Side-chain replacements in a minibinder against a WXG100 family protein

The starting design was a 71-residue minibinder whose two helices, joined by a loop, lay along the helices of a WXG100 family type VII secretion target from Planctomycetota.

Target sequence: MKDWDLNTFVAKLEMSLKKFRVTLAAVETQWNDDAYRRYQEKHLAPIEPNVRKMLDAIAKLNEVLIAAERDCGSEEKGYR

Starting binder sequence: MEEPSEEYREEIEEILEVIRKPSRKMLKSAVNLAKHFTKRKGKKKPKTRSNMIKLMKILKEIHKIIDEIIN

Co-folded model of the target and the binder:
Amino acid sequence: MKDWDLNTFVAKLEMSLKKFRVTLAAVETQWNDDAYRRYQEKHLAPIEPNVRKMLDAIAKLNEVLIAAERDCGSEEKGYR
Amino acid sequence: MEEPSEEYREEIEEILEVIRKPSRKMLKSAVNLAKHFTKRKGKKKPKTRSNMIKLMKILKEIHKIIDEIIN
Repeated sequence: MKDWDLNTFVAKLEMSLKKFRVTLAAVETQWNDDAYRRYQEKHLAPIEPNVRKMLDAIAKLNEVLIAAERDCGSEEKGYR
Repeated sequence: MEEPSEEYREEIEEILEVIRKPSRKMLKSAVNLAKHFTKRKGKKKPKTRSNMIKLMKILKEIHKIIDEIIN
């Protein structure tokens, strides 16, 4: 049973995603022609949905691990 | 003792599998950015090239975080 702190990983991912959005906006102020649009649709647009899917899955993982830990860690309660 | 751990293990593995596919796509995106925008042949404005390299670094960071979770 490793000491997993998924909340720390989630916070790092959210911060990285925010940095991604800010940087992408900066790109678009400087490069926003048809070539950019094709590149963006193919290679950049899928990124945020993919990160969001991973964040959702990590949140579910956190819930499962907490539940599993509670079910296994419960003892010392009135059994003597 | 009996446990329950089989049900949890199956659910955990299913969730990890949901993460693996997008994680591979993120790595592919970072590689594409590196190929397209870290070489001098790009000919894009320096500021645009710099921002695209920054995007590549952010994607690598995200992948590294995810890889630590999966593994």

The binder's first helix ran from target D71 past M54 and I47 to Y39 and W31. Its second helix returned along target V27, F20, L13 and F9. All structures and binding outcomes here are model predictions, and experiments might show otherwise. Each mutant was made from the running best and compared with it.

The first mutant, I12L with I66R, came out far behind in the prediction and could not be placed reliably on the target. Binder I12 had rested against target L61, V64 and L65, and binder I66 against L13 and M54. A charged arginine plausibly suited those nonpolar neighbours poorly, but the replacements were not separated.

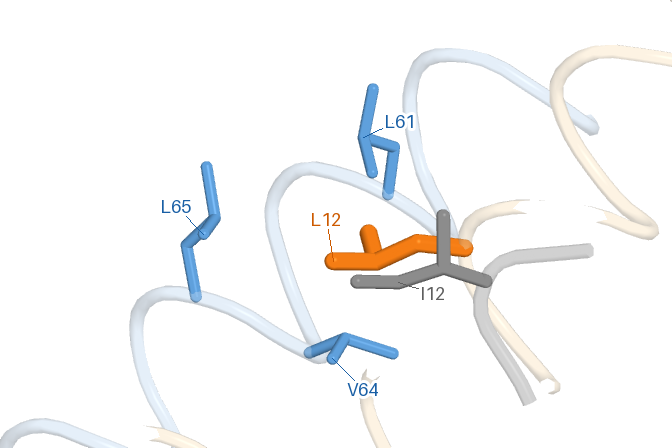
I12L beside target L61, V64 and L65, with the old side chain gray, the new one orange and target residues blue. Throughout, dashed lines are the polar contacts of just the one model drawn; the text follows the consensus of the predictions, so the two can differ.

I58M, in the second helix, also fell far behind. The binder's isoleucine had sat against target S16, K19 and F20. Methionine is equally nonpolar but longer and more flexible, so shape may have mattered, although no dependable binding pose emerged to show how.

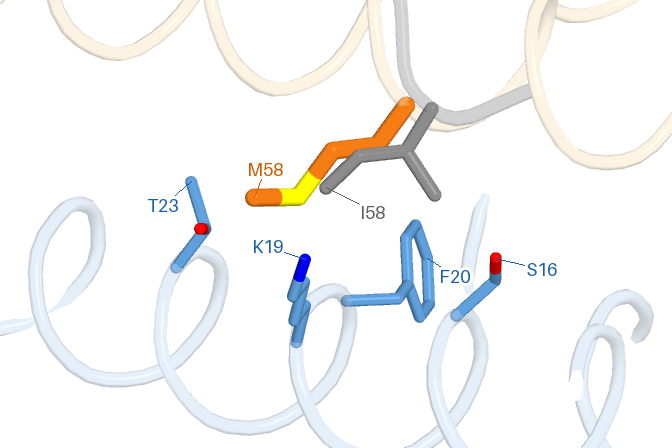
I58M with target S16, K19, F20 and T23.

With M26N, in the first helix, the prediction dropped far behind and the binder's placement became uncertain. Methionine had covered target I47, V51 and M54. A short, polar amide would probably find few hydrogen-bond partners on that greasy patch.

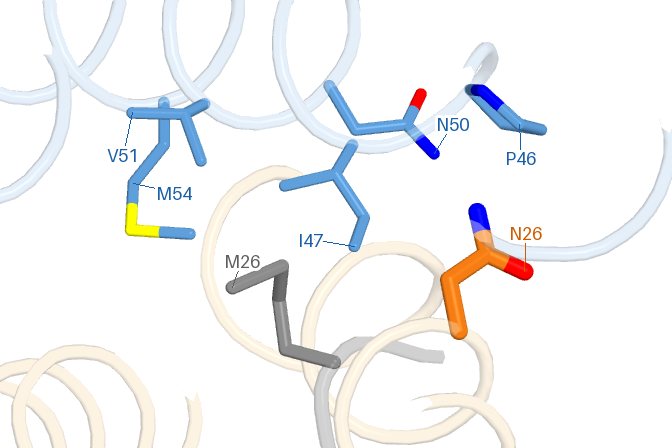
M26N with target P46, I47, N50, V51 and M54.

M52E likewise finished far behind, without a trustworthy pose. Binder M52 had lain among target V27, W31 and Y39, where burying a negative charge would be expected to be costly.

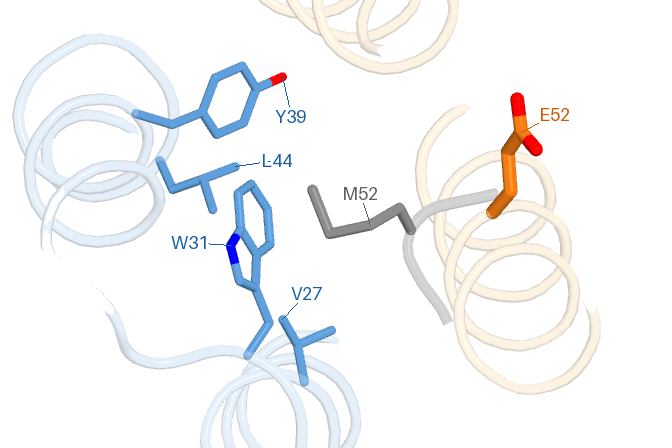
M52E, overlaid on the earlier design's pose, with target V27, W31, Y39 and L44.

L55I came out ahead in the prediction and became the running best. Isoleucine touched the same target residues as leucine, F20, T23 and L24. Elsewhere, binder M52 reached target L44, and binder P22 exchanged packing against target N50 for a backbone hydrogen bond. Moving the branch nearer the backbone may have subtly improved how the helices sat.

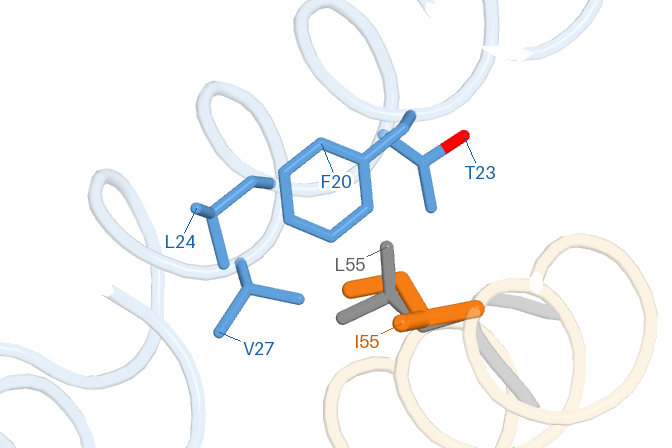
L55I with target F20, T23, L24 and V27.

Together, L33R and L59F landed far behind, and the model settled on no reliable arrangement. Binder L33 had leaned on target Y39, and binder L59 on F20 and I47. Either the new charge or the larger ring could have been responsible.

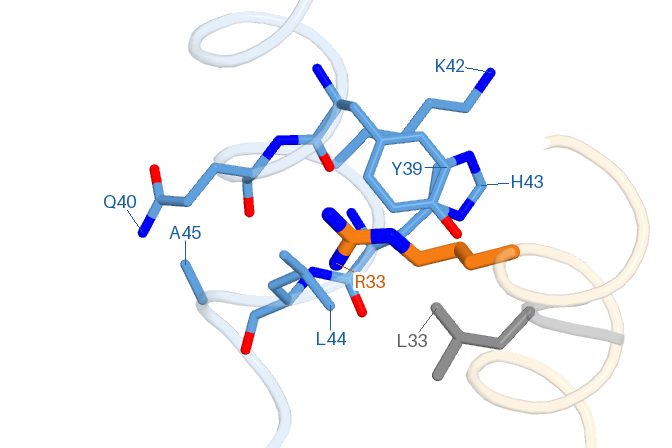
L33R, overlaid on the earlier design's pose, with target Y39, Q40, K42, H43, L44 and A45.

T48F came out far behind. Threonine had touched target W31 and hydrogen-bonded to Q30 through both side chain and backbone. Phenylalanine met V27 and W31 but made neither bond. The hydrogen bonds from binder P22 and N32 to target N50 and Y39 also disappeared, as did the contact of binder M52 with target L44. The bulky ring seemed to disturb more than its immediate surroundings.

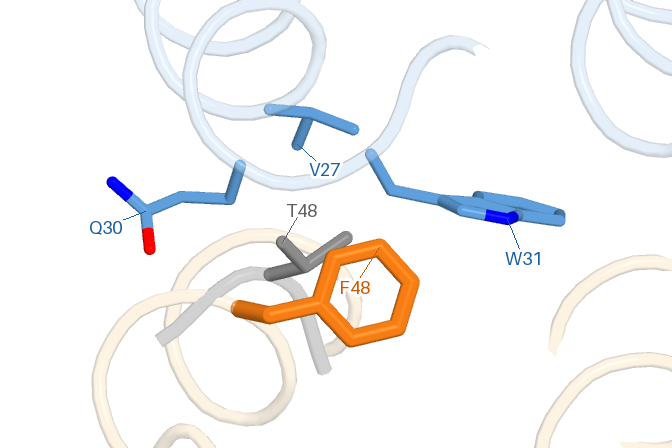
T48F with target V27, Q30 and W31.

M26I moved ahead in the prediction and was carried forward alongside L55I. Methionine had by then touched target I47, N50, V51 and M54, whereas isoleucine kept to I47 and N50. Binder P22 lost its hydrogen bond but, with K25, settled against target N50, while binder L59 left target F20. These exchanges did not clearly explain the gain. Unlike asparagine, however, isoleucine kept the position nonpolar, and its compact shape may have fitted better.

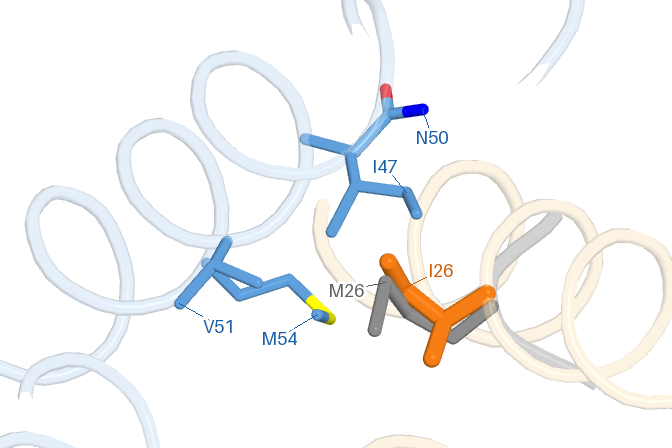
M26I with target I47, N50, V51 and M54.

The pair S23L and F37A trailed far behind. Leucine rested on target M54, which serine had only grazed, but alanine gave up the contacts of binder F37 with target W31 and Y39. Binder M52 also shifted from target L44 to W31, and binder I62 left target V51. Losing the aromatic ring was a plausible cause, though neither replacement was tested alone.

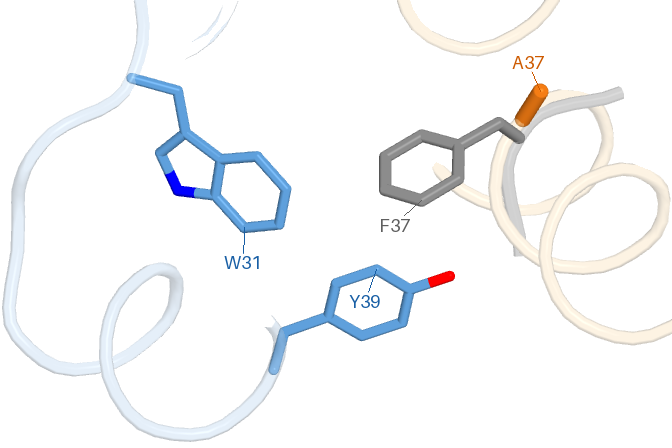
F37A with target W31 and Y39.

H36F, late in the first helix, put the design far behind. Histidine had touched target Y39, whereas phenylalanine met W31. Binder N32 and F37 lost their hold on target Y39, despite new hydrogen bonds from binder S29 and L33 to target H43 and Y39. The added ring may have upset the existing aromatic cluster.

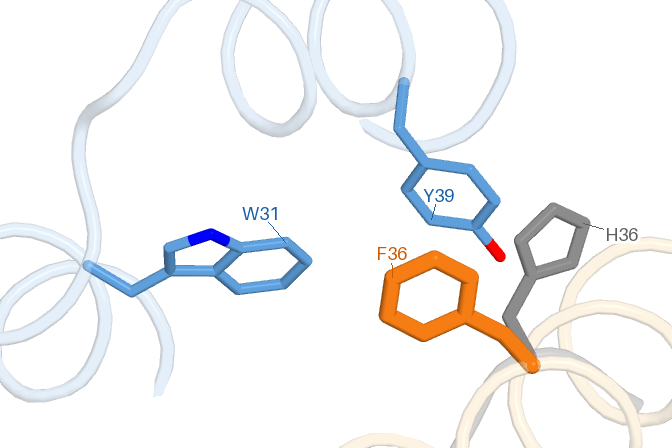
H36F with target W31 and Y39.

Combining Y8V with H36S also left the prediction far behind. Binder Y8 had spanned target V64, A67, A68 and D71, hydrogen-bonding to the aspartate, while valine reached only A68. Serine lost the histidine's contact with target Y39, and binder I12 slipped off target L65. Both side chains had shrunk, and either could have contributed.

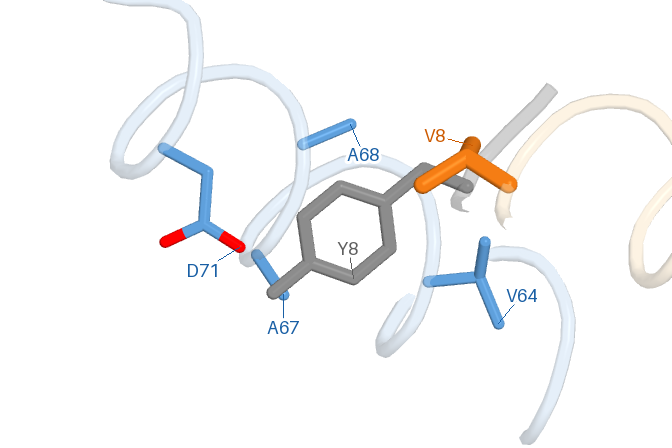
Y8V with target V64, A67, A68 and D71.

K44R, in the binder's loop, came out about level and was not kept. Lysine had touched target W31 in the starting design but no longer did so consistently. Arginine restored the contact, which alone brought no evident predicted benefit.

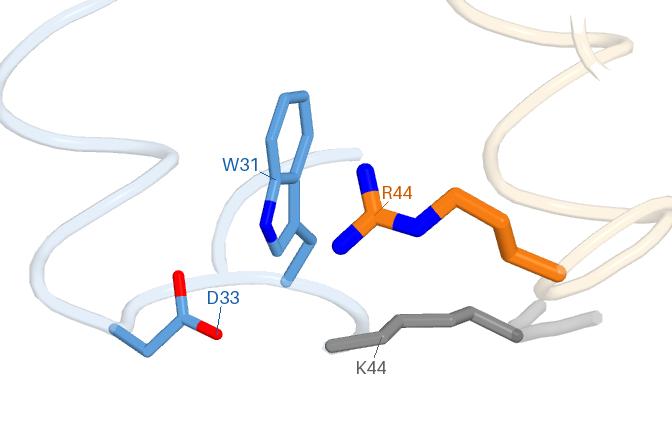
K44R with target W31 and D33.

K47L fell far behind, with no credible pose. Binder K47, in the second helix, had only brushed target Q30, so its contacts did not explain a loss this large.

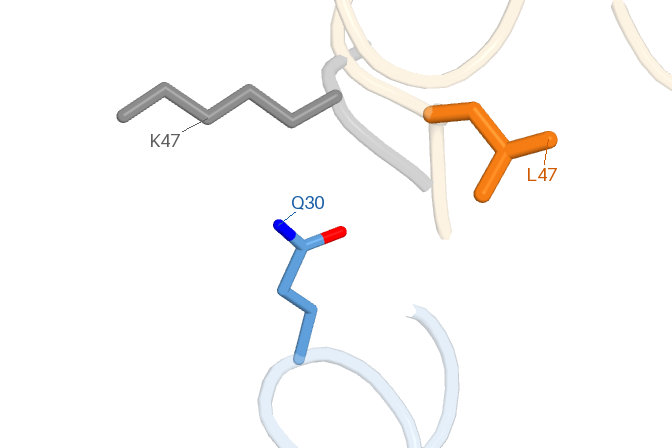
K47L, overlaid on the earlier design's pose, with target Q30.

For I62L, too, the prediction was far behind. Leucine kept the isoleucine's contacts with target L13 and S16 but missed V51. In the other binder helix, P22, K25 and S29 lost their packing against target K53, N50 and I47, although some new contacts formed. The position of the branch apparently mattered even between isomers.

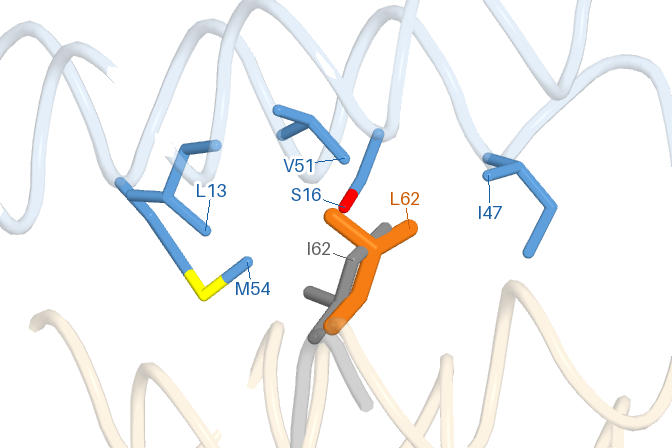
I62L with target L13, S16, I47, V51 and M54.

S23N with K44I came out ahead, and both joined the running best. Asparagine lay against target M54, which serine had scarcely reached, and isoleucine sat on W31, where lysine had no steady contact. A compact nonpolar side chain may suit the tryptophan's ring, given that arginine had reached it without benefit, but the gain could not be assigned to either replacement.

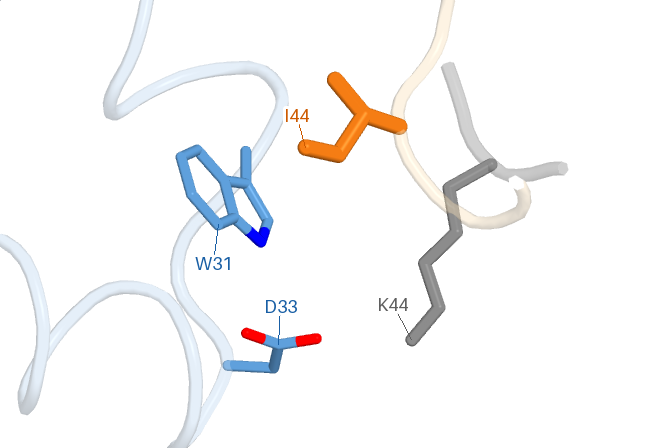
K44I with target W31 and D33.

H36F, tried on this new background, came out behind. Histidine had only skimmed target Y39, and phenylalanine touched both W31 and Y39. However, binder F37 lost both of those residues and binder I44 lost target W31. As before, the new ring appeared to compete with its neighbours.

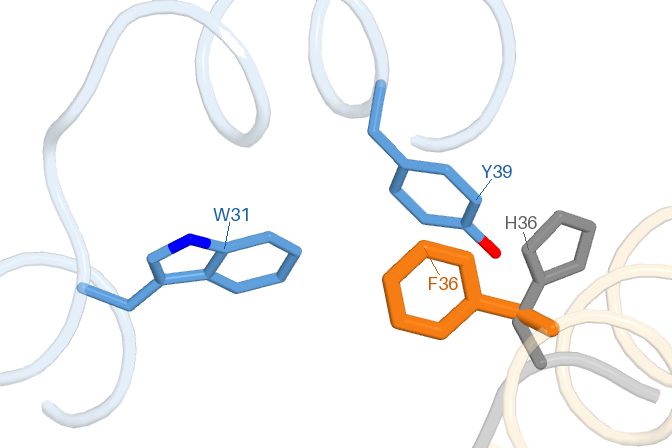
H36F with target W31 and Y39.

The best design overall carried S23N, M26I, K44I and L55I. It came out far ahead of the starting design in the prediction, with a confidently modelled interface.

Final binder sequence: MEEPSEEYREEIEEILEVIRKPNRKILKSAVNLAKHFTKRKGKIKPKTRSNMIKIMKILKEIHKIIDEIIN

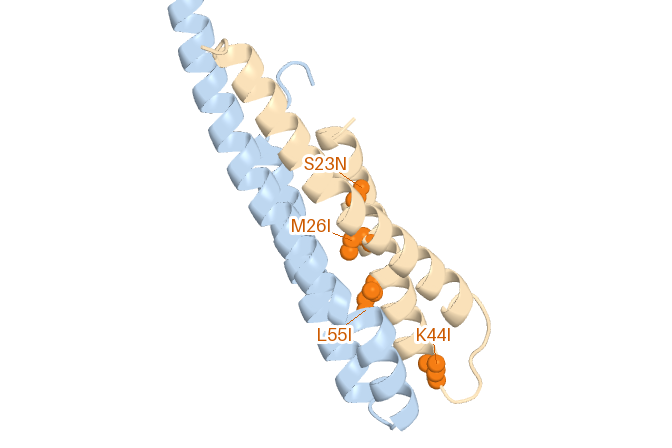
The final complex, with the target pale blue, the binder pale orange and the side chains that differ from the start as orange spheres.

The predictions favored closely fitted nonpolar side chains along both binder helices. Isoleucine was preferred at binder 26, against target I47, N50 and V51, and at binder 55, 58 and 62, along the target stretch from L13 to L24. Binder M52 suited target V27, Y39 and L44, and a small threonine at binder 48 fared better than a ring beside W31. Binder N23 and I44 were favored as a pair. Binder Y8, I12, L33, F37, L59 and I66 also carried the interface, though they were replaced only in combinations, leaving their individual needs less certain.

The predictions argued against asparagine or glutamate in the nonpolar patches, against extra phenylalanines at binder 36 or 48, and against leucine in place of binder K47. Above all, they favored side chains whose shape fitted the site without displacing their neighbours from the target.